How does an antibody grip a largely helical surface where greasy side chains lie among charges of both signs? Covering nonpolar groups is generally favorable, but stripping water from a charge is costly unless something replaces it. That is the problem posed by this target, a DUF6284 family protein from Micromonosporaceae, or possibly one domain of it.

Target sequence: MGKVPLHSLDLGQEPSINDLAAIEREWPLIEAELAVLDAEIALIYAADRGGPSPLDWRRLRRAEARVTRVAAELAARPVAWKAVA

Starting antibody Fv: VH: QVQLVQSGAEVKKPGSSVKVSCKASGGSPRPLFIGWVRQAPGQGLEWVGSVFRGINIANYARKFQGRVTITADKSSNIAYMELTSLRFEDTAVYYCAREKFSDSEDPDDSYAEYLDVWGQGTTVTVSS VL: QSALTQPPSASGSPGQSVTISCTGTYNDVGDYNSVSWYQQHAGKVPKLMIFEVTKRASGVPDRFSGSKSGNTASLTVSGLQAEDEADYYCSSIDDASVSLVFGGGTKLTVL

Predicted complex (target, then binder):
């Protein structure tokens, strides 16, 4: 599976330059959310097999922390690099 | 921002059960971990356990395993803590709280769990 | 599983500094920046003050500071004010047991 953002899969026509820029900005968040999904799957398997290990819980907690941080970074606009006089 | 509103005070007999609710409202739609902390009269804070609301799986302090069930109803944004086989020692204020985690690019630097938003508390009194 | 040890009380006069210690083990205090501090006024809900050992929560004055050395974390309250009179709890995650643990609490009295 390539690194295509999930929300872009619904377009149905060629993406614009703005669509491509939006995909690039959102890709780190999509990767972080996929890591949460992977950790959730691991917890589900562990629950069926005697319960999650400390490592399983740590992976989920770290994945959720990363989603929170990346989402906050996306909400904060980058300060333009100092303009050359 | 996020607020946690808990169900009202309960008076229970020994040997019975209590179920306390914690509803998240306002702010971001994703308080994904809800923790429960209790405080007996004149005593300190004691972590009971937490639930990951995404898949409704809980982790419990060893002291409470076998007597506590912590769950989440994803559709209603409500988490629950049920404590069974109540004893007089279970008399306490029970708080729910949003659990947050530190993410560090260097895992040797930060790895923290902390409770940044607290519910108002639910007093549970076990009395005969 | 592991208890965090705090002194049961501390005191200081207005304007002074007071330091409250929180001693644990390598696995809960020493290895990572895992310690948080909570303030609780009588009859009120706890409030997060410090997380990741040194970081102040939103709205917390900079006269509250945190540090650690070895297996001991410390909360320092400088410029002590009457409203600082409260109970203070440290907490950390015990990675081995995947549990959040609290210290026993320190009653800070402003003289």
């Amino acid at each position: 599976m390539g690194k295509v953002p999930l929300h872009s899969l619904d377009l149905g026509q060629e993406p614009s330059i703005n669509d491509l820029a939006a995909i690039e900005r959102e890709w780190p968040l999509i990767e972080a959310e996929l890591a949460v999904l992977d950790a959730e799957i691991a917890l589900i398997y562990a629950a069926d097999r005697g319960g999650p290990s400390p490592l399983d819980w740590r992976r989920l907690r770290r994945a959720e922390a990363r989603v929170t941080r990346v989402a906050a970074e996306l909400a904060a606009r980058p300060v333009a690099w100092k303009a050359v006089a | 921002q996020v607020q946690l509103v808990q169900s009202g005070a309960e008076v229970k007999k020994p040997g019975s059960s209590v179920k306390v609710s914690c509803k998240a409202s306002g702010g971001s739609p994703r308080p994904l971990f809800i923790g429960w902390v209790r405080q007996a009269p004149g005593q300190g804070l004691e972590w009971v356990g937490s639930v990951f609301r995404g898949i409704n799986i809980a982790n419990y302090a060893r002291k409470f395993q076998g007597r506590v069930t912590i769950t989440a109803d994803k559709s209603s944004n409500i988490a629950y803590m049920e404590l069974t086989s109540l004893r007089f020692e279970d008399t306490a204020v029970y708080y729910c709280a949003r659990e947050k985690f530190s993410d560090s690019e260097d895992p040797d630097d930060s790895y923290a769990e902390y409770l940044d938003v607290w519910g108002q508390g639910t007093t549970v009194t076990v009395s005969s | 599983q592991s208890a965090l040890t705090q002194p049961p009380s501390a005191s200081g006069s207005p304007g002074q500094s007071v330091t409250i210690s929180c001693t644990g083990t390598y696995n809960d205090v020493g290895d990572y920046n895992s310690v948080s501090w909570y303030q609780q006024h009588a009859g009120k809900v706890p409030k997060l003050m410090i997380f990741e050992v040194t970081k102040r929560a939103s709205g917390v004055p900079d006269r509250f500071s945190g540090s650690k050395s070895g297996n001991t974390a410390s909360l320092t309250v400088s410029g002590l004010q009457a409203e600082d009179e409260a109970d203070y709890y440290c907490s950390s995650i015990d990675d081995a047991s995947v549990s959040l643990v609290f210290g026993g609490g320190t009653k800070l009295t402003v003289l």

HC and LC mark the binder's heavy and light chains, each numbered sequentially rather than by an antibody scheme. All structures and binding outcomes here are computed, not measured.

## Step 1: HC F52A

Q: HC Phe52 lies in CDR-H2, with unknown contacts because the starting design cannot be placed reliably on the target. Does F52A reduce predicted affinity?

A: No, it raises it, and this variant becomes the running best. HC Ala52 only grazes target Trp57 and Leu60. Since alanine offers so little, removing an obstructive ring is the likely benefit.

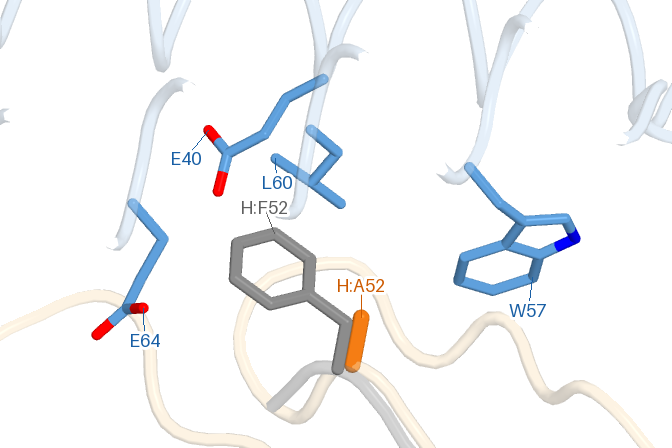
HC F52A, with the old side chain gray, the new one orange, and target Glu40, Trp57, Leu60 and Glu64 blue. Each close-up shows one of several predicted models, with close polar atoms joined by dashes; only those that persist from model to model count as bonds in the text.

## Step 2: HC G54R

Q: HC Gly54, also in CDR-H2, makes no lasting target contact. Is the G54R variant worth pursuing?

A: Yes, it is predicted to bind far better, and G54R joins F52A in the running best. HC Arg54 forms a salt bridge with target Glu40. In CDR-H3, HC Phe101 gains packing against target Glu64 and Ala65 and a backbone hydrogen bond to Thr68. The charge pair may anchor the binder so that both loops engage.

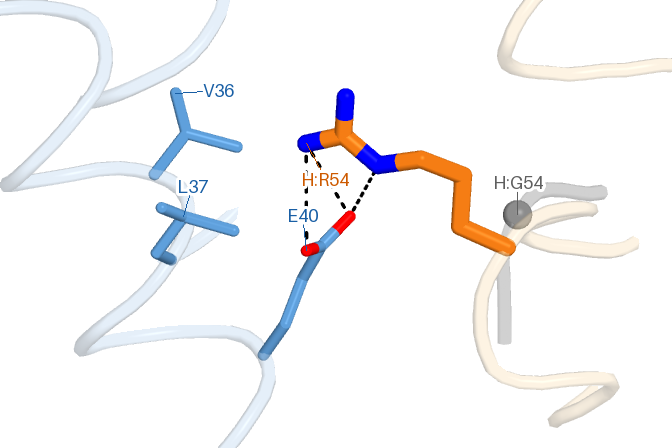
HC G54R beside target Val36, Leu37 and Glu40.

## Step 3: HC A58Y

Q: HC Ala58 in CDR-H2 brushes target Trp57. What is the predicted effect of A58Y on binding?

A: Negative, and strongly so. The variant has no dependable bound arrangement and is dropped. There is probably no room for a ring so near target Trp57.

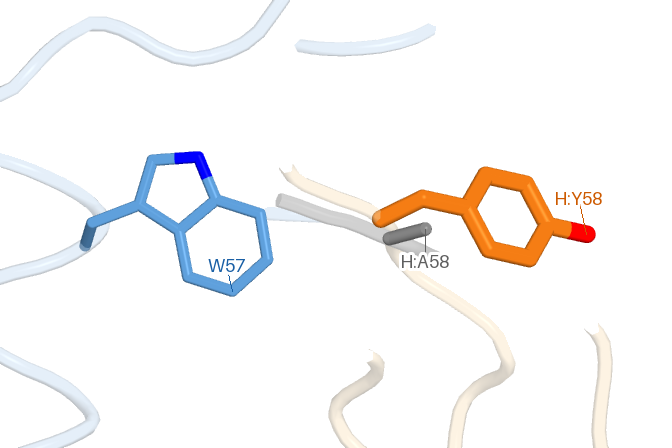
HC A58Y beside target Trp57.

## Step 4: LC A57P

Q: LC Ala57 in CDR-L2 has no consistent partner on the target. Does A57P compromise modelled binding relative to the running best?

A: No, it roughly matches it, and like any tie it is not kept. Proline also stays clear of the target. HC Asp109 loses its backbone hydrogen bond to target Arg62, apparently at little cost.

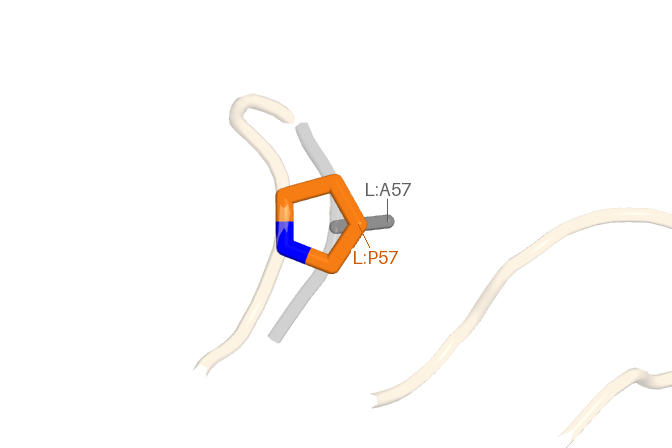
LC A57P, with no target residue near enough to draw.

## Step 5: LC I93E

Q: LC Ile93 in CDR-L3 has no stable hold on the target. Quick check on I93E: predicted gain, loss, or wash?

A: A wash, so isoleucine stays. LC Glu93 forms salt bridges with target Arg58 and Arg61, while HC Leu32, Phe33 and Ala52 settle against target Glu64, Arg61 and Trp57, respectively. However, HC Phe101 lets go of target Glu64, Ala65 and Thr68. The gains and losses plausibly cancel.

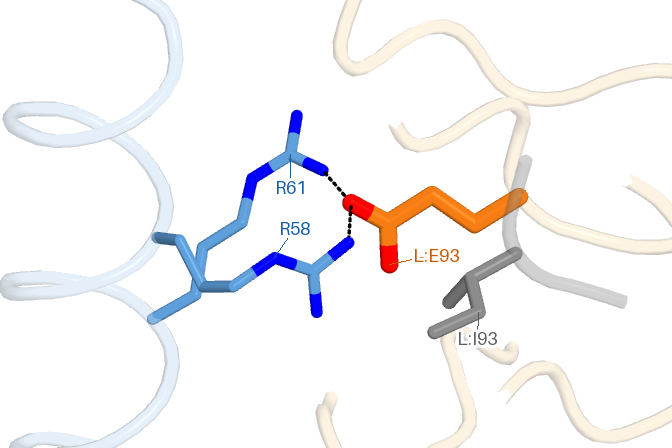
LC I93E with target Arg58 and Arg61.

## Step 6: LC V98E

Q: LC Val98 in CDR-L3 nestles against target Pro54, Trp57, Arg58 and Arg61, with a backbone hydrogen bond to Arg61. Does V98E reduce predicted affinity?

A: Yes, it does, and valine stays. Glutamate adds salt bridges to those arginines but no longer packs against Trp57 or Arg61. HC Glu113 loses its own bridge to target Arg61, and HC Phe101 parts from target Glu64 and Thr68. The new charge seems to displace an existing partner while sacrificing nonpolar fit.

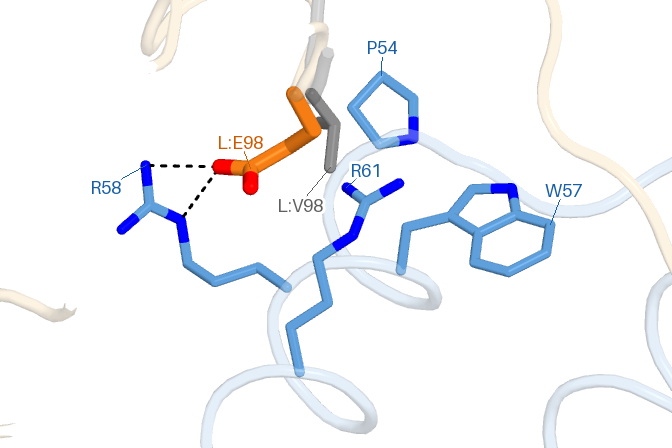
LC V98E among target Pro54, Trp57, Arg58 and Arg61.

## Step 7: HC S102V

Q: HC Ser102 in CDR-H3 rests against target Thr68. Is S102V worth pursuing for binding?

A: No, it is predicted to bind worse and is set aside. Valine only skims target Ala65. HC Leu32 picks up target Glu64, but HC Phe101 loses Glu64 and Thr68, and HC Ser104 loses its backbone hydrogen bond to target Arg69. The branched side chain may nudge the loop off the helix.

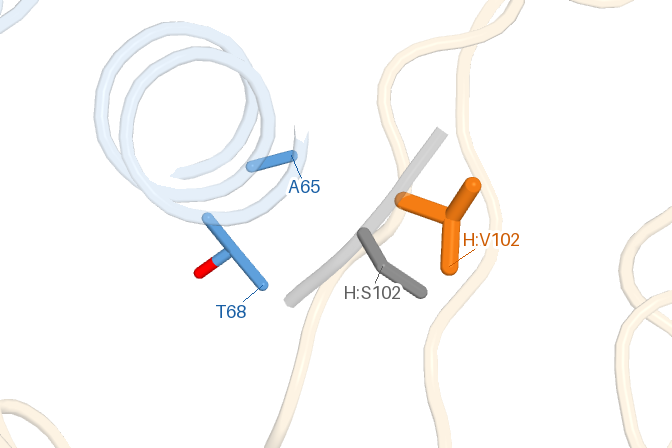
HC S102V near target Ala65 and Thr68.

## Step 8: HC I57M

Q: HC Ile57 in CDR-H2 covers target Leu43, Ile44, Ala47 and Trp57. What is the computed effect of I57M on binding?

A: Neutral, so isoleucine remains. Methionine trades target Ala47 for Pro52 and keeps the rest, while the bond from HC Ser104 to target Arg69 disappears. Either sizeable hydrophobic side chain appears to suit this greasy patch.

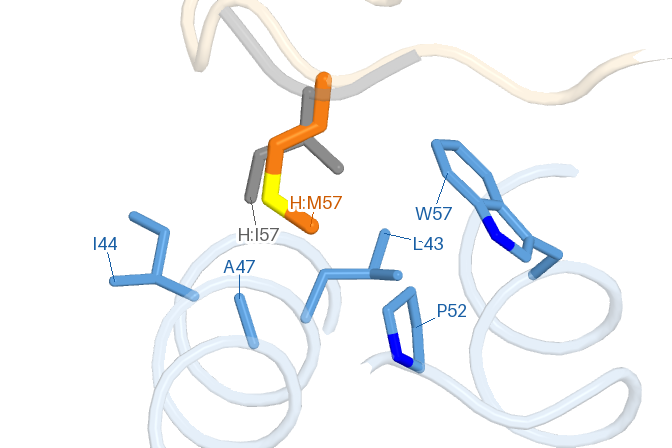
HC I57M with target Leu43, Ile44, Ala47, Pro52 and Trp57.

## Step 9: HC I57A

Q: With HC Ile57 still on that patch, does I57A compromise predicted binding relative to the running best?

A: Yes, it does, and it is discarded. Alanine reaches only target Trp57, giving up Leu43, Ile44 and Ala47. Together with methionine, this suggests that the position needs enough nonpolar bulk to span the patch.

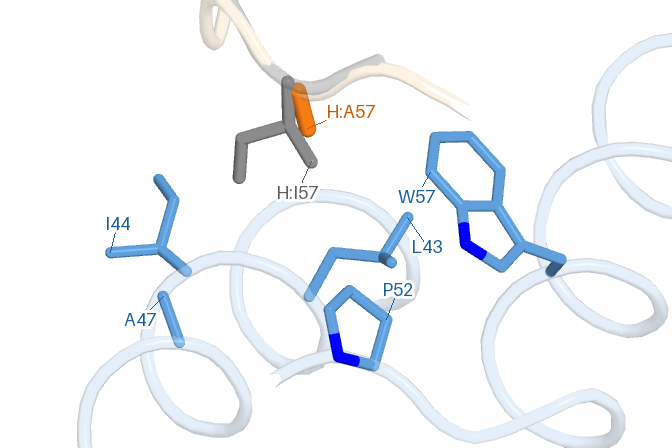
HC I57A with target Leu43, Ile44, Ala47, Pro52 and Trp57.

## Step 10: HC Y114F

Q: HC Tyr114 in CDR-H3 makes glancing contact with target Thr68. Is Y114F a predicted gain, loss, or wash?

A: A wash, and tyrosine stays. Phenylalanine has no persistent target contact, and HC Ser104 again loses its bond to target Arg69. The tyrosine hydroxyl probably contributes little.

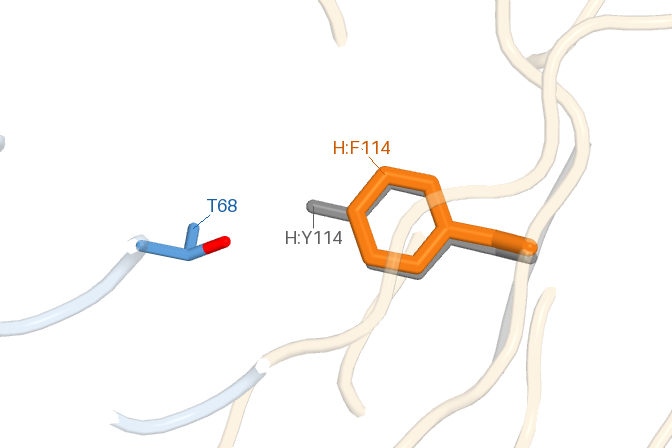
HC Y114F near target Thr68.

## Step 11: HC S104K

Q: HC Ser104 in CDR-H3 makes that backbone hydrogen bond to target Arg69. Does S104K reduce expected affinity?

A: No, the prediction stays about level, and serine is retained. Lysine only brushes Arg69. The bond looks dispensable, and the flexible lysine can presumably keep its charge away from the arginine.

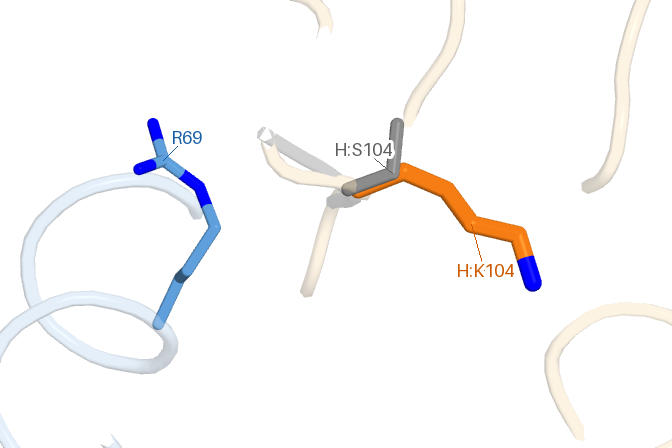
HC S104K beside target Arg69.

## Step 12: HC R54H

Q: HC Arg54 forms the salt bridge with target Glu40. Is the R54H variant worth pursuing?

A: No, its modelled binding is far worse, so arginine stays. Histidine lies against Glu40 and hydrogen bonds to it, but the salt bridge is gone, as is the bond from HC Asp109 to target Arg62. Shorter and mostly uncharged, histidine likely cannot replace the electrostatic attraction.

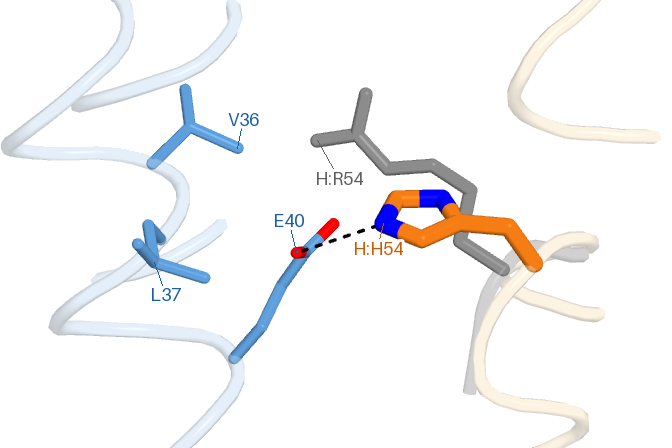
HC R54H beside target Val36, Leu37 and Glu40.

## Step 13: LC V98R

Q: LC Val98 sits among target Pro54, Trp57, Arg58 and Arg61. How does V98R affect predicted binding?

A: Negatively, by a wide margin. No reliable placement emerges, and the variant is dropped. Crowding and repulsion from the target arginines are plausible causes. With glutamate also unfavorable, the site seems to prefer a compact, uncharged residue.

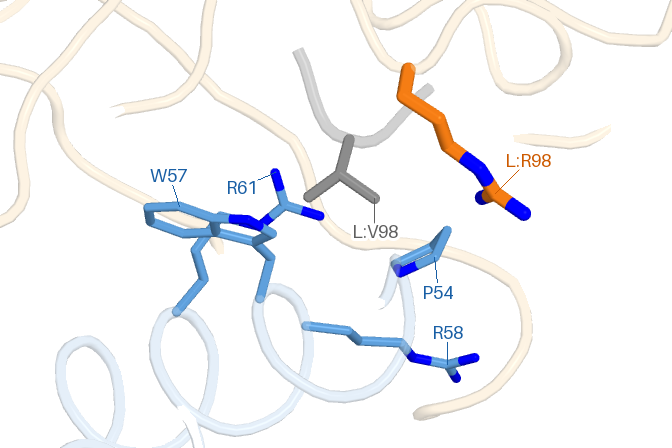
LC V98R among target Pro54, Trp57, Arg58 and Arg61.

## Step 14: HC D103M

Q: HC Asp103 in CDR-H3 leans on target Ala65 and Arg69, forming a salt bridge with the latter. Does D103M compromise computed binding?

A: No, it about matches the running best, which stands. Methionine preserves the packing without the bridge, and HC Ser104 loses its bond to target Arg69. This charge pair may barely repay the cost of shedding water.

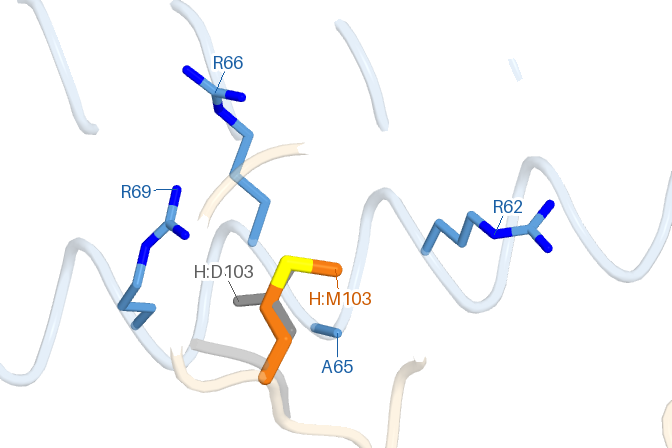
HC D103M with target Arg62, Ala65, Arg66 and Arg69.

## Step 15: HC R54P

Q: Return to HC Arg54, paired with target Glu40. Quick check on R54P: predicted gain, loss, or wash?

A: A large loss, so arginine is kept. Proline hardly reaches Glu40. HC Leu32 gains target Glu64, but HC Phe101 releases Glu64 and Thr68, and HC Ser104 releases target Arg69. Proline may strain the loop, though the missing positive charge, shared with glycine and histidine, is the simpler explanation.

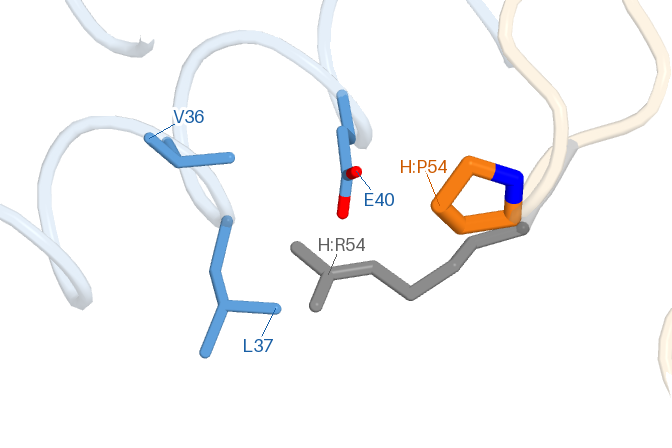
HC R54P beside target Val36, Leu37 and Glu40.

## Step 16: HC A58W

Q: HC Ala58 lies just within reach of target Trp57. Does A58W reduce predicted affinity?

A: Yes, sharply, and alanine stays. As with tyrosine, the binder cannot be positioned with confidence. Alanine's light contact probably reflects a tight space rather than a cavity waiting to be filled.

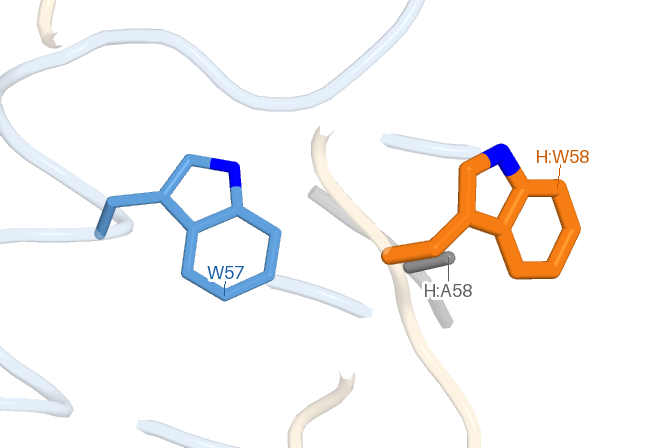
HC A58W beside target Trp57.

## Step 17: HC F101Q

Q: HC Phe101 lies across target Arg61, Glu64 and Ala65, with a backbone hydrogen bond to Thr68. Is F101Q worth pursuing?

A: No, it is expected to bind worse and is not kept. Glutamine retains only Ala65, and HC Asp109 loses its bond to target Arg62. HC Leu32 now meets target Glu64, while HC Phe33 packs against target Arg61 and HC Ser50 hydrogen bonds to it. These additions apparently cannot replace the ring's broad contact.

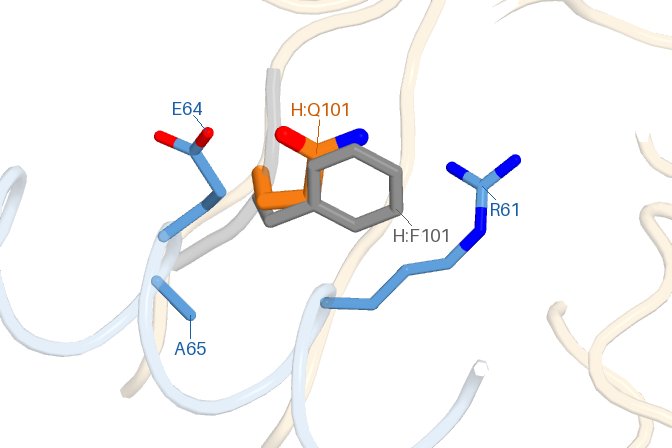
HC F101Q with target Arg61, Glu64 and Ala65.

## Step 18: HC D109Q

Q: HC Asp109 in CDR-H3 has a backbone hydrogen bond to target Arg62. What is the predicted effect of D109Q?

A: Neutral, leaving the running best unchanged. Glutamine merely grazes Arg62, and HC Ser104 loses its bond to target Arg69. Neither backbone bond seems essential.

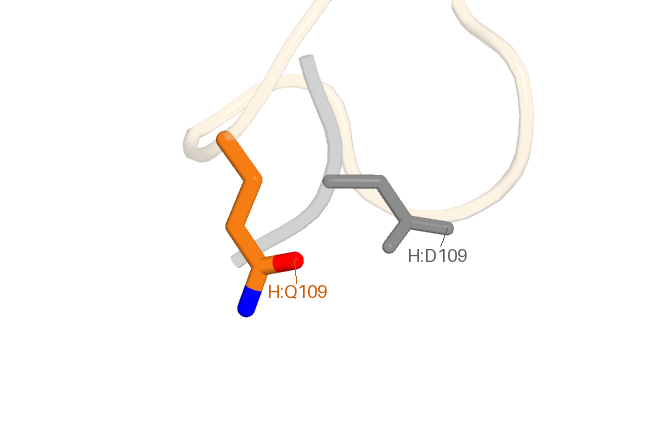
HC D109Q, with no target residue near enough to draw.

## What this target asks of a binder

The best design overall is HC F52A/G54R. It is predicted to bind far better than the start, with moderate confidence in its modelled interface.

Final sequence: VH: QVQLVQSGAEVKKPGSSVKVSCKASGGSPRPLFIGWVRQAPGQGLEWVGSVARRINIANYARKFQGRVTITADKSSNIAYMELTSLRFEDTAVYYCAREKFSDSEDPDDSYAEYLDVWGQGTTVTVSS VL: QSALTQPPSASGSPGQSVTISCTGTYNDVGDYNSVSWYQQHAGKVPKLMIFEVTKRASGVPDRFSGSKSGNTASLTVSGLQAEDEADYYCSSIDDASVSLVFGGGTKLTVL

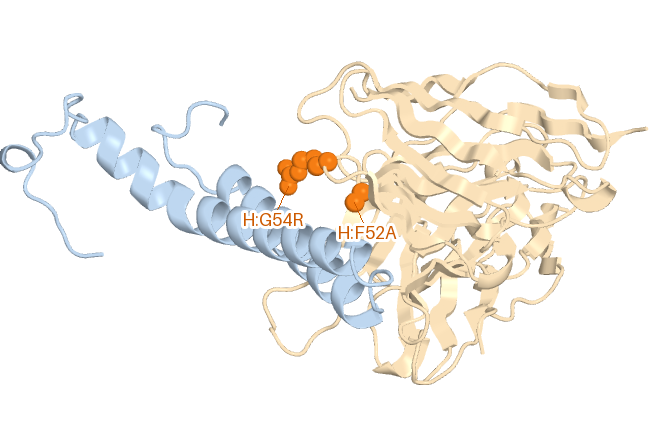
The whole final complex, with the target pale blue, the binder pale orange and the HC F52A/G54R side chains as orange spheres.

In CDR-H2, the predictions favor arginine at HC 54 to pair with target Glu40. Beside it, HC Ile55 and Ile57 cover the nonpolar patch around target Leu43 and Ile44, and HC 57 needs a side chain as substantial as isoleucine or methionine. Near target Trp57, alanine is favored over aromatic rings at HC 52 and 58.

Along the arginine-rich helix, the predictions favor close packing: phenylalanine at HC 101, a small serine at HC 102 and a compact, nonpolar valine at LC 98. HC Glu113 and LC Asp95 pair with target Arg61 and Arg58, respectively, though neither is tested by substitution. HC 103, 104, 109 and 114 and LC 57 and 93 tolerate the changes tried without improving.

The things to avoid, by these predictions, are losing the charge at HC 54, crowding HC 52, 58 or 102, giving up nonpolar contact at HC 57 or 101, and putting either charge at LC 98. A new salt bridge is no guarantee of better predicted binding: here it helps when the surrounding packing survives.